A binder for this site on a MarR-family transcriptional regulator from Streptomycetaceae has to serve two kinds of chemistry. Alanines and leucines offer nonpolar surface to cover, while nearby arginines, lysines and aspartates need polar partners or continued access to water.

The target sequence is: MTDRDPVDAAPQPPSALYNLALLQGELLARHRLSLYDCLILGALDAADGRAVPLVRLTAFLRESATRMASHLKSLEAAGLIERHRRDRDHRRVEVTLTAAGRAAFTDAEKAAQDRLRRGPVP

The starting binder, a 117-residue nanobody, is: EVQLVESGGGLVQPGRSLTLSCAASGFDFESFIMGWYRQAPGKQRELVAAIGSTSAAYADSVKGRFTISRDNAKNSIYLQMNSLRPEDTALYYCAAFILSGGGKKYWGQGTQVTVSS

This is the structural model for those sequences.
């Protein structure tokens, strides 16, 4: 009689998706930001204080205007962004990042960088 | 319940310094963005400084003169205001920025800062 099934515990390979899932959990738990919130804040941070037209933000993040408006409503209510209309006749909406939004994004970006350097180590 | 209590306001001469304090309670202080708003007579409330866990940001009008800091052990934030000008005269509010539940801002009763020549 031979033993046939030695159980090898393979080391868990580092995975980009696994690291991303851990990062999203950390962002939600510690900063109360979804990864998608961080993408919005990051796009606004890259504009370096300039207002970003809503249509450009939806195109850049490949999101519907309806879903983008819902995300922006929450971020605005929390004081992380502001929405502006450009003139009375105009239906253009532009978005700016507040100081609170910049602080929130900078913290989230540091957490993301730290997580990616360390990997999913216990 | 969230409570924010500001202190340290007063009357100061231009060019002088003042430190505002805010004691916070009713939430997990370390995990929220905190900040300072101000509202001058006849003007809208303006966010002048905010601080997260490790990063601070400022409005252009106060960069280089104001410094926000936090002390998590005391559940407090501070605003060091240097080189004060008459246009810094305002009611200053401590604020907490909470995204959960669709987003909400909290602020306290405010502390008056008056810069008068």
């Amino acid at each position: 009689m031979t033993d046939r099934d030695p159980v090898d515990a393979a080391p868990q390979p580092p995975s980009a998706l696994y690291n991303l899932a851990l990062l999203q959990g950390e962002l939600l738990a510690r900063h109360r930001l979804s990864l998608y919130d961080c993408l919005i804040l990051g796009a606004l941070d890259a504009a370096d204080g300039r207002a970003v037209p809503l249509v450009r933000l939806t195109a850049f993040l490949r999101e519907s205007a309806t879903r983008m408006a819902s995300h922006l409503k929450s971020l605005e209510a929390a004081g992380l962004i502001e929405r502006h209309r450009r003139d009375r006749d105009h239906r253009r909406v532009e978005v700016t990042l507040t100081a609170a939004g910049r602080a929130a994004f900078t913290d989230a970006e540091k957490a993301a960088q730290d997580r990616l350097r360390r990997g999913p180590v216990p | 319940e969230v409570q924010l209590v500001e202190s340290g306001g007063g009357l100061v001469q231009p060019g002088r310094s003042l430190t505002l304090s805010c004691a916070a309670s009713g939430f997990d202080f370390e995990s929220f963005i905190m900040g300072w708003y101000r509202q001058a007579p006849g003007k809208q409330r303006e966010l002048v400084a905010a601080i997260g866990s490790t990063s601070a940001a400022y409005a252009d009008s106060v960069k280089g003169r104001f410094t926000i800091s936090r002390d998590n052990a005391k559940n407090s934030i501070y605003l060091q205001m240097n080189s004060l000008r008459p246009e810094d005269t305002a009611l200053y509010y401590c604020a907490a920025f909470i995204l959960s539940g669709g987003g909400k801002k909290y602020w306290g009763q405010g502390t008056q800062v008056t810069v008068s020549s």

Numbering runs sequentially along each chain, without an antibody scheme. Initially, the binder's CDR1 loop meets target Arg32, CDR2 lies along the target helix bearing Asp107, and CDR3 reaches the patch around target Ala78. All structures and outcomes here come from computation, with nothing measured in an assay. Each step alters the working design, the best so far, and is judged against it.

Is it true that Ser55→Glu + Phe97→Tyr would leave predicted binding unaffected?

Prediction: No, binding would drop sharply. In CDR2, Ser55 hydrogen-bonds to target Asp107 and Lys110, while Phe97 in CDR3 rests on target Ala100. The variant cannot be placed reliably. Glutamate may repel the aspartate, but the paired swaps leave the blame unassigned.

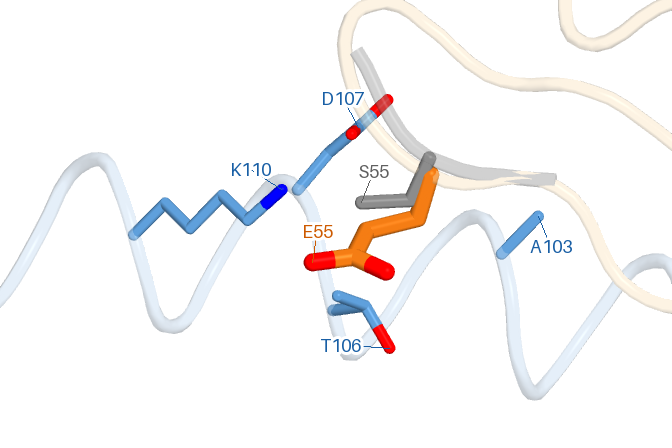
Ser55→Glu overlaid on the earlier pose, with the old side chain gray, the new one orange, and target residues, including Asp107 and Lys110, blue. The close-ups each come from a single predicted structure, whose polar contacts are dashed; the text counts only contacts that most of the models share.

Does Ser55→Trp reduce modelled binding?

Prediction: Yes, greatly, and no dependable complex emerges. Serine fits against target Thr106 and bonds to target Asp107 through both backbone and hydroxyl. A bulky indole probably cannot preserve that close polar fit.

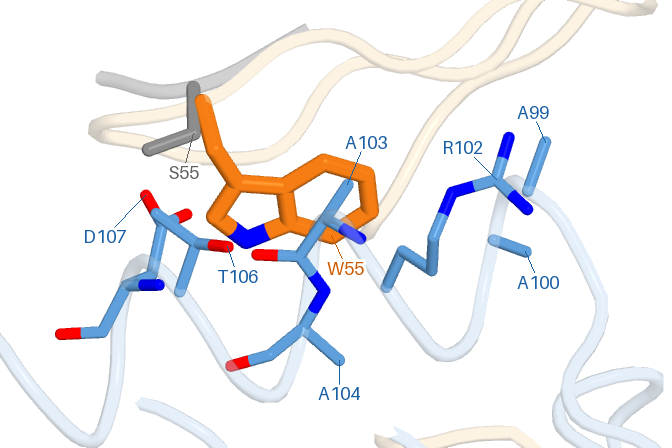
Ser55→Trp overlaid on the earlier pose, near target Ala103, Thr106 and Asp107.

What is the computed binding outcome of Lys105→Arg?

Prediction: An improvement, and Arg105 joins the working design. Both side chains at this CDR3 position lie against target Ala78 and Gly79, while binder Ser55 loses its hydrogen bond to target Lys110. Arginine's flat, charged tip may suit this shallow surface, though the contacts show no clear cause.

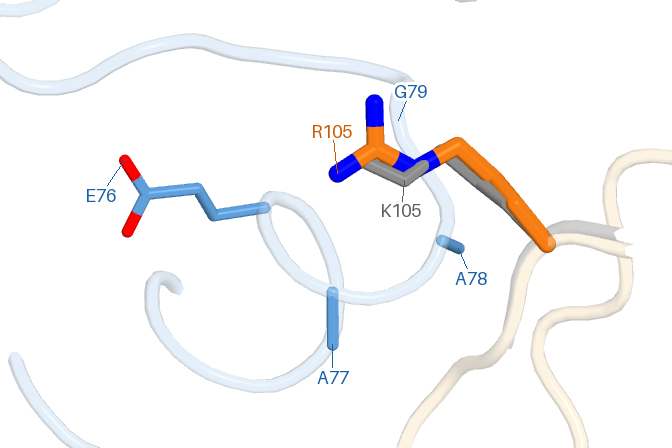
Lys105→Arg beside target Ala77, Ala78 and Gly79.

Does the Ile98→Thr variant show enhanced predicted affinity over the working design?

Prediction: No, greatly diminished. Ile98 in CDR3 only grazes target Ala78, yet the smaller, more polar threonine leaves the binder without a trustworthy placement. So slight a contact does not explain the loss.

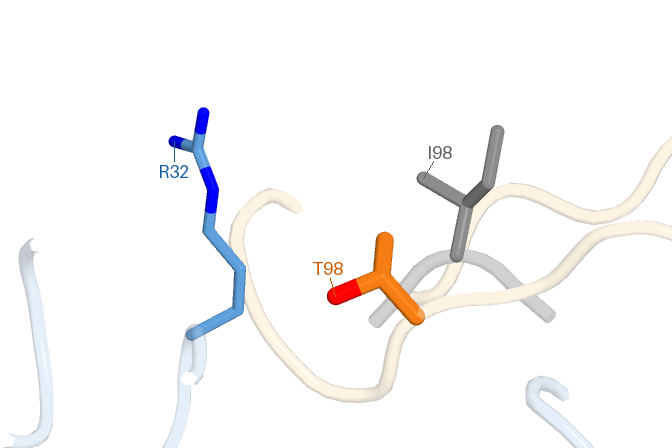
Ile98→Thr overlaid on the earlier pose, near target Arg32.

How does Phe32→Tyr + Gly103→Lys fare against the working design?

Prediction: It fares worse. Either ring at CDR1 position 32 rests on target Arg32, and CDR3 position 103 still skims target Ala77 and Ala78. However, binder Asp28 loses its salt bridge to target Arg32, and binder Leu99 trades target Ser74 for Leu80. The lost bridge may matter, but neither swap is tested alone.

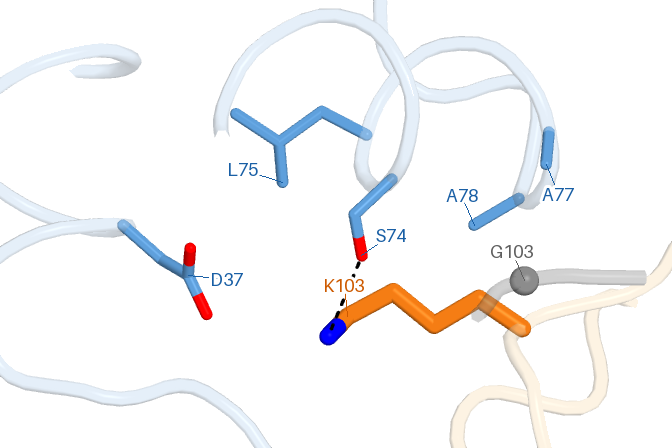
Gly103→Lys near target Ser74, Ala77 and Ala78.

What happens to modelled binding if we go with Arg105→Tyr?

Prediction: It gets much weaker. Arginine covers target Ala78 and Gly79, whereas the tyrosine variant has no reliable bound arrangement. Since lysine also serves here, a flexible, positively charged side chain seems to matter more than a flat one.

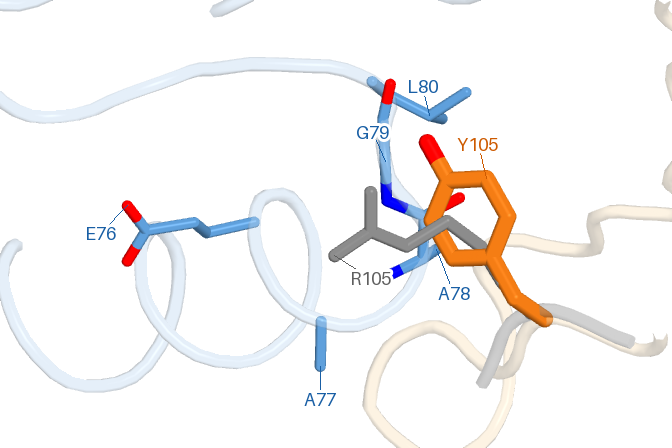
Arg105→Tyr overlaid on the earlier pose, near target Ala78 and Gly79.

Is it true that Ile33→Lys would leave computed binding unaffected?

Prediction: No, it would fall steeply. Ile33 in CDR1 sits against target Ala100 and Ala104, and with lysine the binder's position becomes uncertain. The likely cost is burying a charge among methyl groups that cannot replace the water around it.

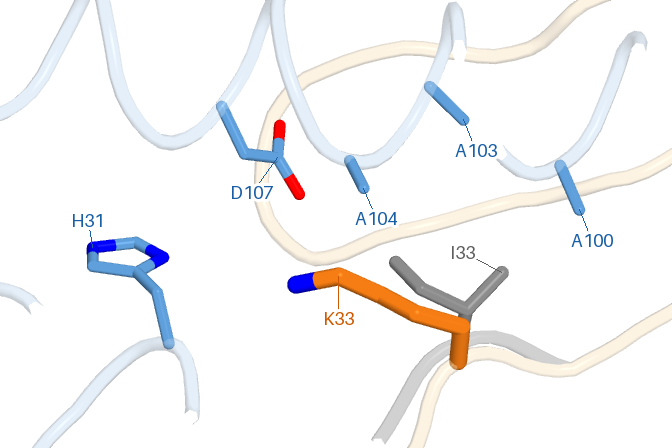
Ile33→Lys overlaid on the earlier pose, near target Ala100 and Ala104.

Does Leu99→Val reduce predicted binding?

Prediction: No, it increases it, and Val99 is carried forward. This CDR3 residue keeps its contacts with target Leu33, Leu75 and Ala78 and exchanges target Ser74 for Leu80. Binder Ser31 also settles against target Arg32. The shorter, beta-branched side chain may fit the leucine-rich patch more comfortably.

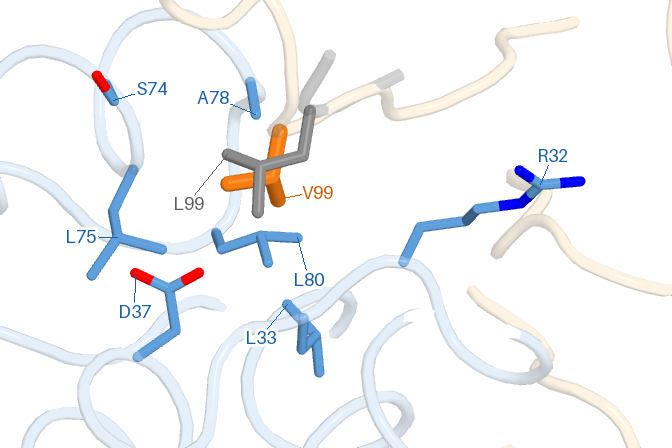
Leu99→Val among target Leu33, Leu75, Ala78 and Leu80.

What is the expected binding outcome of Lys104→Leu?

Prediction: A reduction. Both side chains at this CDR3 position merely brush target Ala77 and Ala78. Leucine removes a charge without adding packing, but the contacts themselves do not account for the decline.

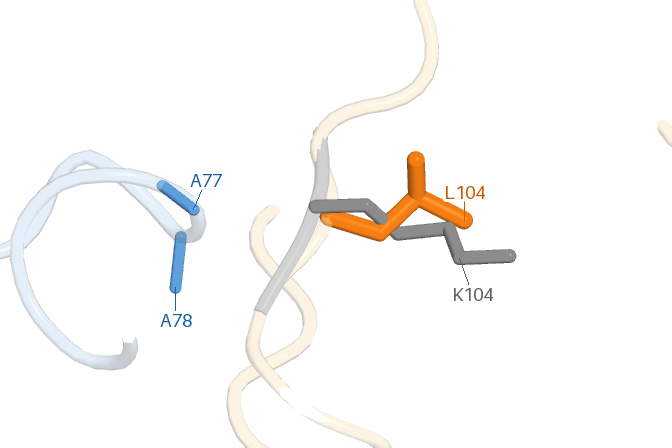
Lys104→Leu beside target Ala77 and Ala78.

Does the Gly102→Leu variant show enhanced modelled affinity?

Prediction: No, much diminished. Gly102 in CDR3 lightly touches target Lys73, Ser74 and Ala77, and leucine only skims the last two. Packing is lost between binder Val99 and target Leu75, and between binder Ser31 and target Arg32. Glycine may permit a loop shape that seats other residues well.

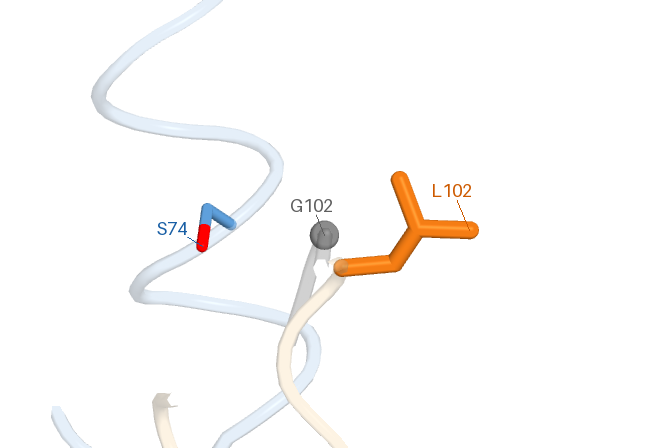
Gly102→Leu near target Ser74.

How does Ser55→Phe fare compared with the working design?

Prediction: It fares far worse, yielding no credible bound structure. Phenylalanine has no hydroxyl to offer target Asp107 and, like tryptophan, probably crowds the helix where serine meets target Thr106.

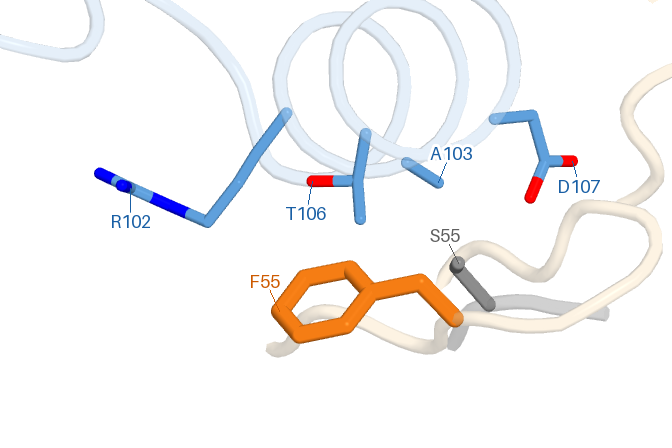
Ser55→Phe near target Ala103, Thr106 and Asp107.

What happens to predicted binding with Gly102→Tyr?

Prediction: It weakens greatly. Glycine makes only glancing contact around target Ser74, and the tyrosine variant cannot be positioned with confidence. Together with the leucine result, this suggests that the loop needs glycine's small size or backbone freedom.

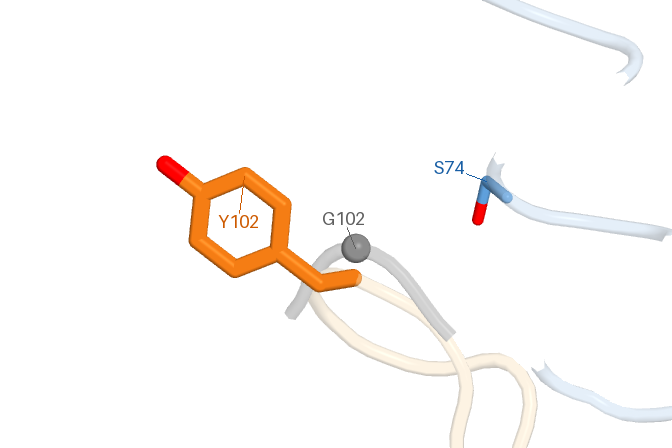
Gly102→Tyr near target Ser74.

Is it true that Gly52→Ala + Phe97→Leu would leave modelled binding unaffected?

Prediction: No, binding would rise, and both swaps enter the working design. In CDR2, alanine presses against target Ala103 and Asp107, which glycine hardly reaches. In CDR3, Phe97 by now lies against target Ala78, Gly79, Leu80 and Ala100, whereas leucine only grazes the two alanines.

Contacts elsewhere shift too. Target Arg32 gains a hydrogen bond from binder Ser31 and packing from binder Ile98, but loses binder Phe32. Binder Ile33 moves from target Ala100 to Leu80, and binder Ala50 leaves target Ala99. The added methyl may fill a gap while the smaller leucine lets the loops resettle, but neither swap can be credited alone.

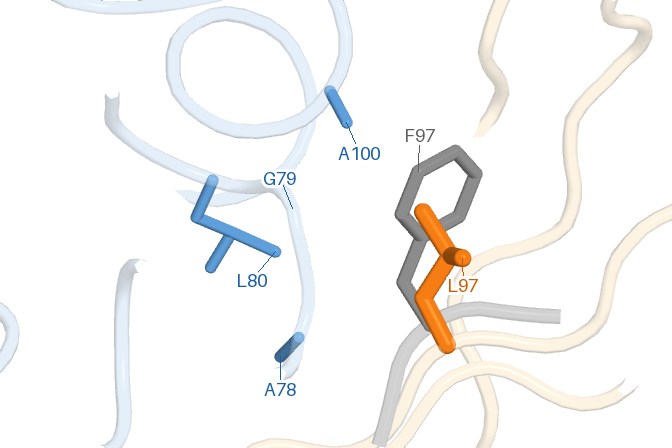
Phe97→Leu near target Ala78, Gly79, Leu80 and Ala100.

Does Ser53→Met reduce computed binding?

Prediction: No, binding holds about level, and Ser53 stays. This CDR2 residue bonds to target Asp107 through its backbone, which methionine also does. The longer side chain reaches target Arg30 and His31, showing that added contact need not bring a gain.

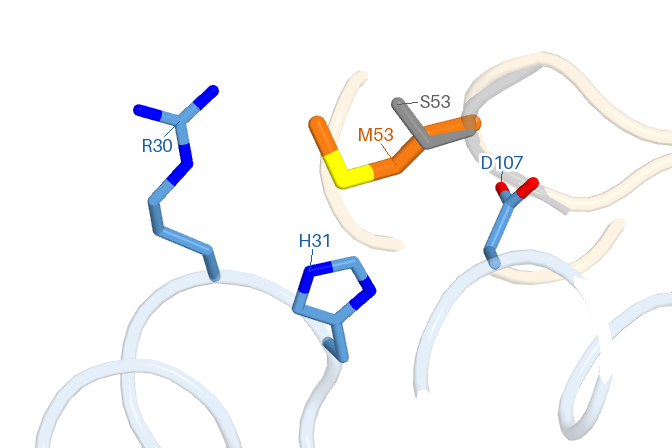
Ser53→Met with target Arg30, His31 and Asp107.

What is the predicted binding outcome of Ile98→Val?

Prediction: No meaningful shift, so Ile98 remains. One carbon shorter, valine only brushes target Arg32, against which isoleucine now rests. Binder Phe32 regains that arginine and binder Leu97 reaches target Leu80, perhaps in compensation.

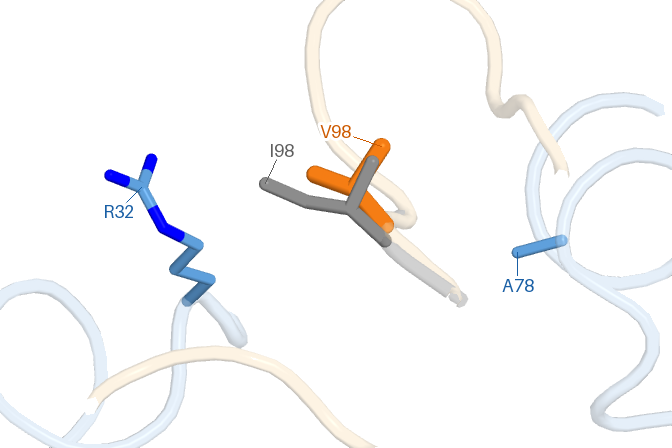
Ile98→Val near target Arg32 and Ala78.

Does the Ser55→Leu variant show enhanced expected affinity?

Prediction: No, severely diminished. Leucine still lies against target Thr106 but loses serine's hydrogen bonds to target Asp107 and Lys110, the latter present again in the working design. Binder Tyr58 also loses its backbone bond to target Arg102. A new bond from binder Ser53 to target Asp107 and relief of the like-charge pairing of binder Lys63 with target Arg102 apparently cannot make up for this.

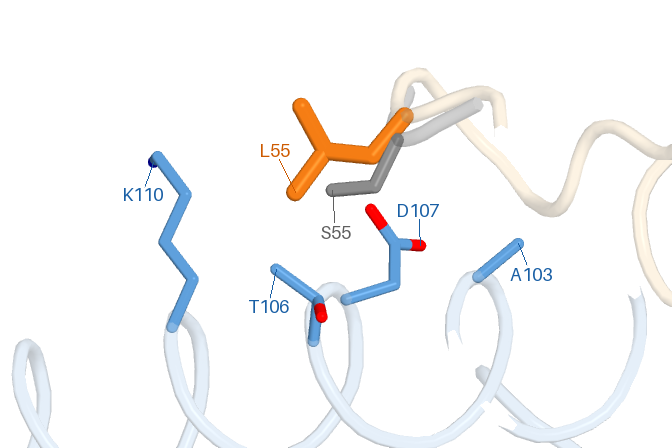
Ser55→Leu with target Thr106, Asp107 and Lys110.

How does Ser31→Glu fare against the working design?

Prediction: About equally, and Ser31 is retained. Serine's hydrogen bond to target Arg32 gives way to a salt bridge, and this CDR1 residue gains a backbone bond to target His31, which binder Ile33, Ala52 and Ser53 now also contact. But binder Asp28 loses its own bridge to that arginine, so one acid may simply replace another.

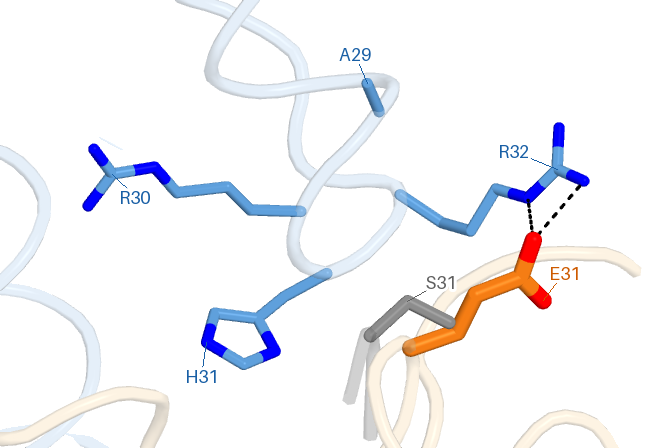
Ser31→Glu beside target His31 and Arg32.

What happens to modelled binding if we go with Arg105→Leu?

Prediction: It gets far weaker. In the working design, arginine hydrogen-bonds to the backbone of target Ala77 and covers target Ala78 and Gly79. Leucine scarcely reaches them, and binder Val99 loses target Ser74, although binder Leu97 gains target Ala78. As with tyrosine, the loss points to a need for a long, positive side chain.

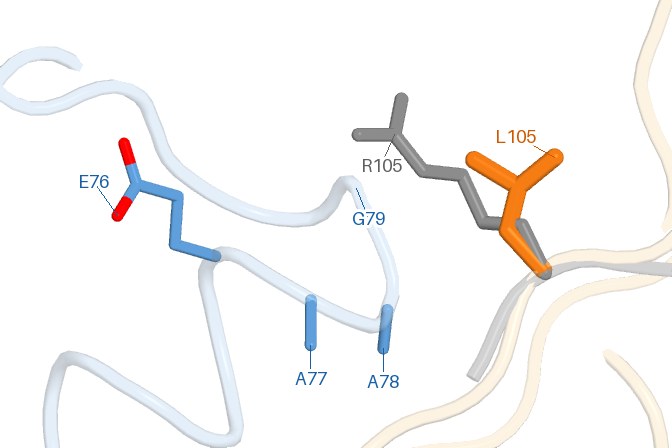
Arg105→Leu near target Ala77, Ala78 and Gly79.

Is it true that Ile98→Asn would leave predicted binding unaffected?

Prediction: Yes, essentially unaffected, and the swap is not kept. Asparagine maintains contact with target Arg32 and adds a hydrogen bond, while binder Phe32 and Leu97 gain the same contacts as with valine. Loss of the bridge from binder Asp28 to target Arg32 may offset this. Polarity alone is thus unlikely to explain the threonine result, which comes from an earlier working design.

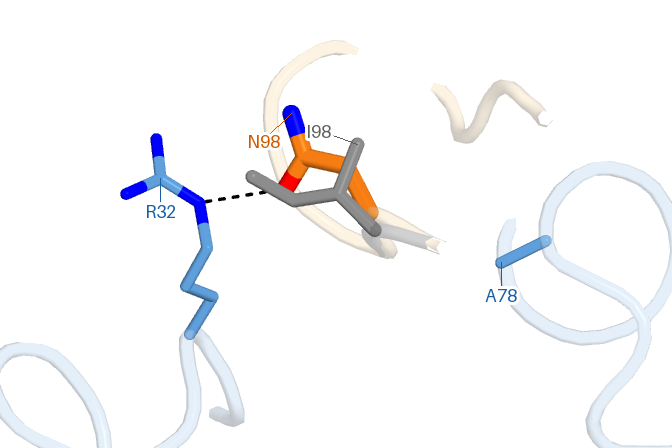
Ile98→Asn near target Arg32 and Ala78.

The best design overall carries Gly52→Ala + Phe97→Leu + Leu99→Val + Lys105→Arg. It is predicted to bind far better than the start, with a confidently modelled interface.

Its sequence is: EVQLVESGGGLVQPGRSLTLSCAASGFDFESFIMGWYRQAPGKQRELVAAIASTSAAYADSVKGRFTISRDNAKNSIYLQMNSLRPEDTALYYCAALIVSGGGKRYWGQGTQVTVSS

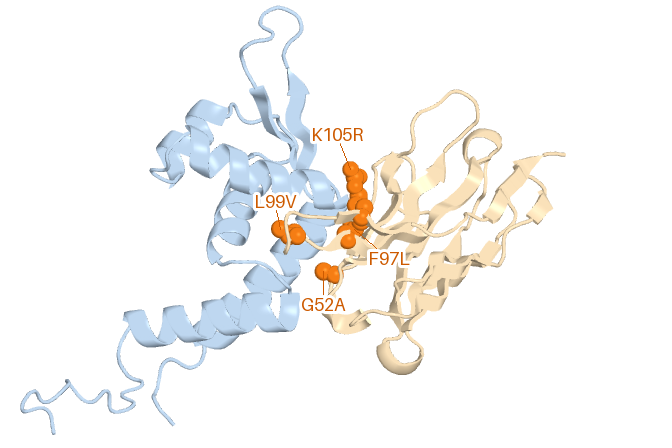
The final complex, with the target pale blue, the binder pale orange, and side chains that differ from the start as orange spheres.

For this target, the predictions favor a close polar fit around its Asp107, supplied by the backbone of binder residues 53 to 55 and the hydroxyls of Thr54 and Ser55. They favor aliphatic side chains on the nonpolar patches: binder Ile33 against target Leu80 and Ala104, binder Val99 among the target's leucines, and binder Ala52 and Leu97 as a pair. Binder position 105 does best with arginine reaching the backbone of target Ala77. Target Arg32 accepts several arrangements of partners, with binder Asp28, Ser31 and Ile98 serving in the final design.

On the binder, the predictions argue against bulk at 55 or 102, lysine at 33, threonine at 98, and trading the positive charge at 104 or 105 for a hydrophobic side chain.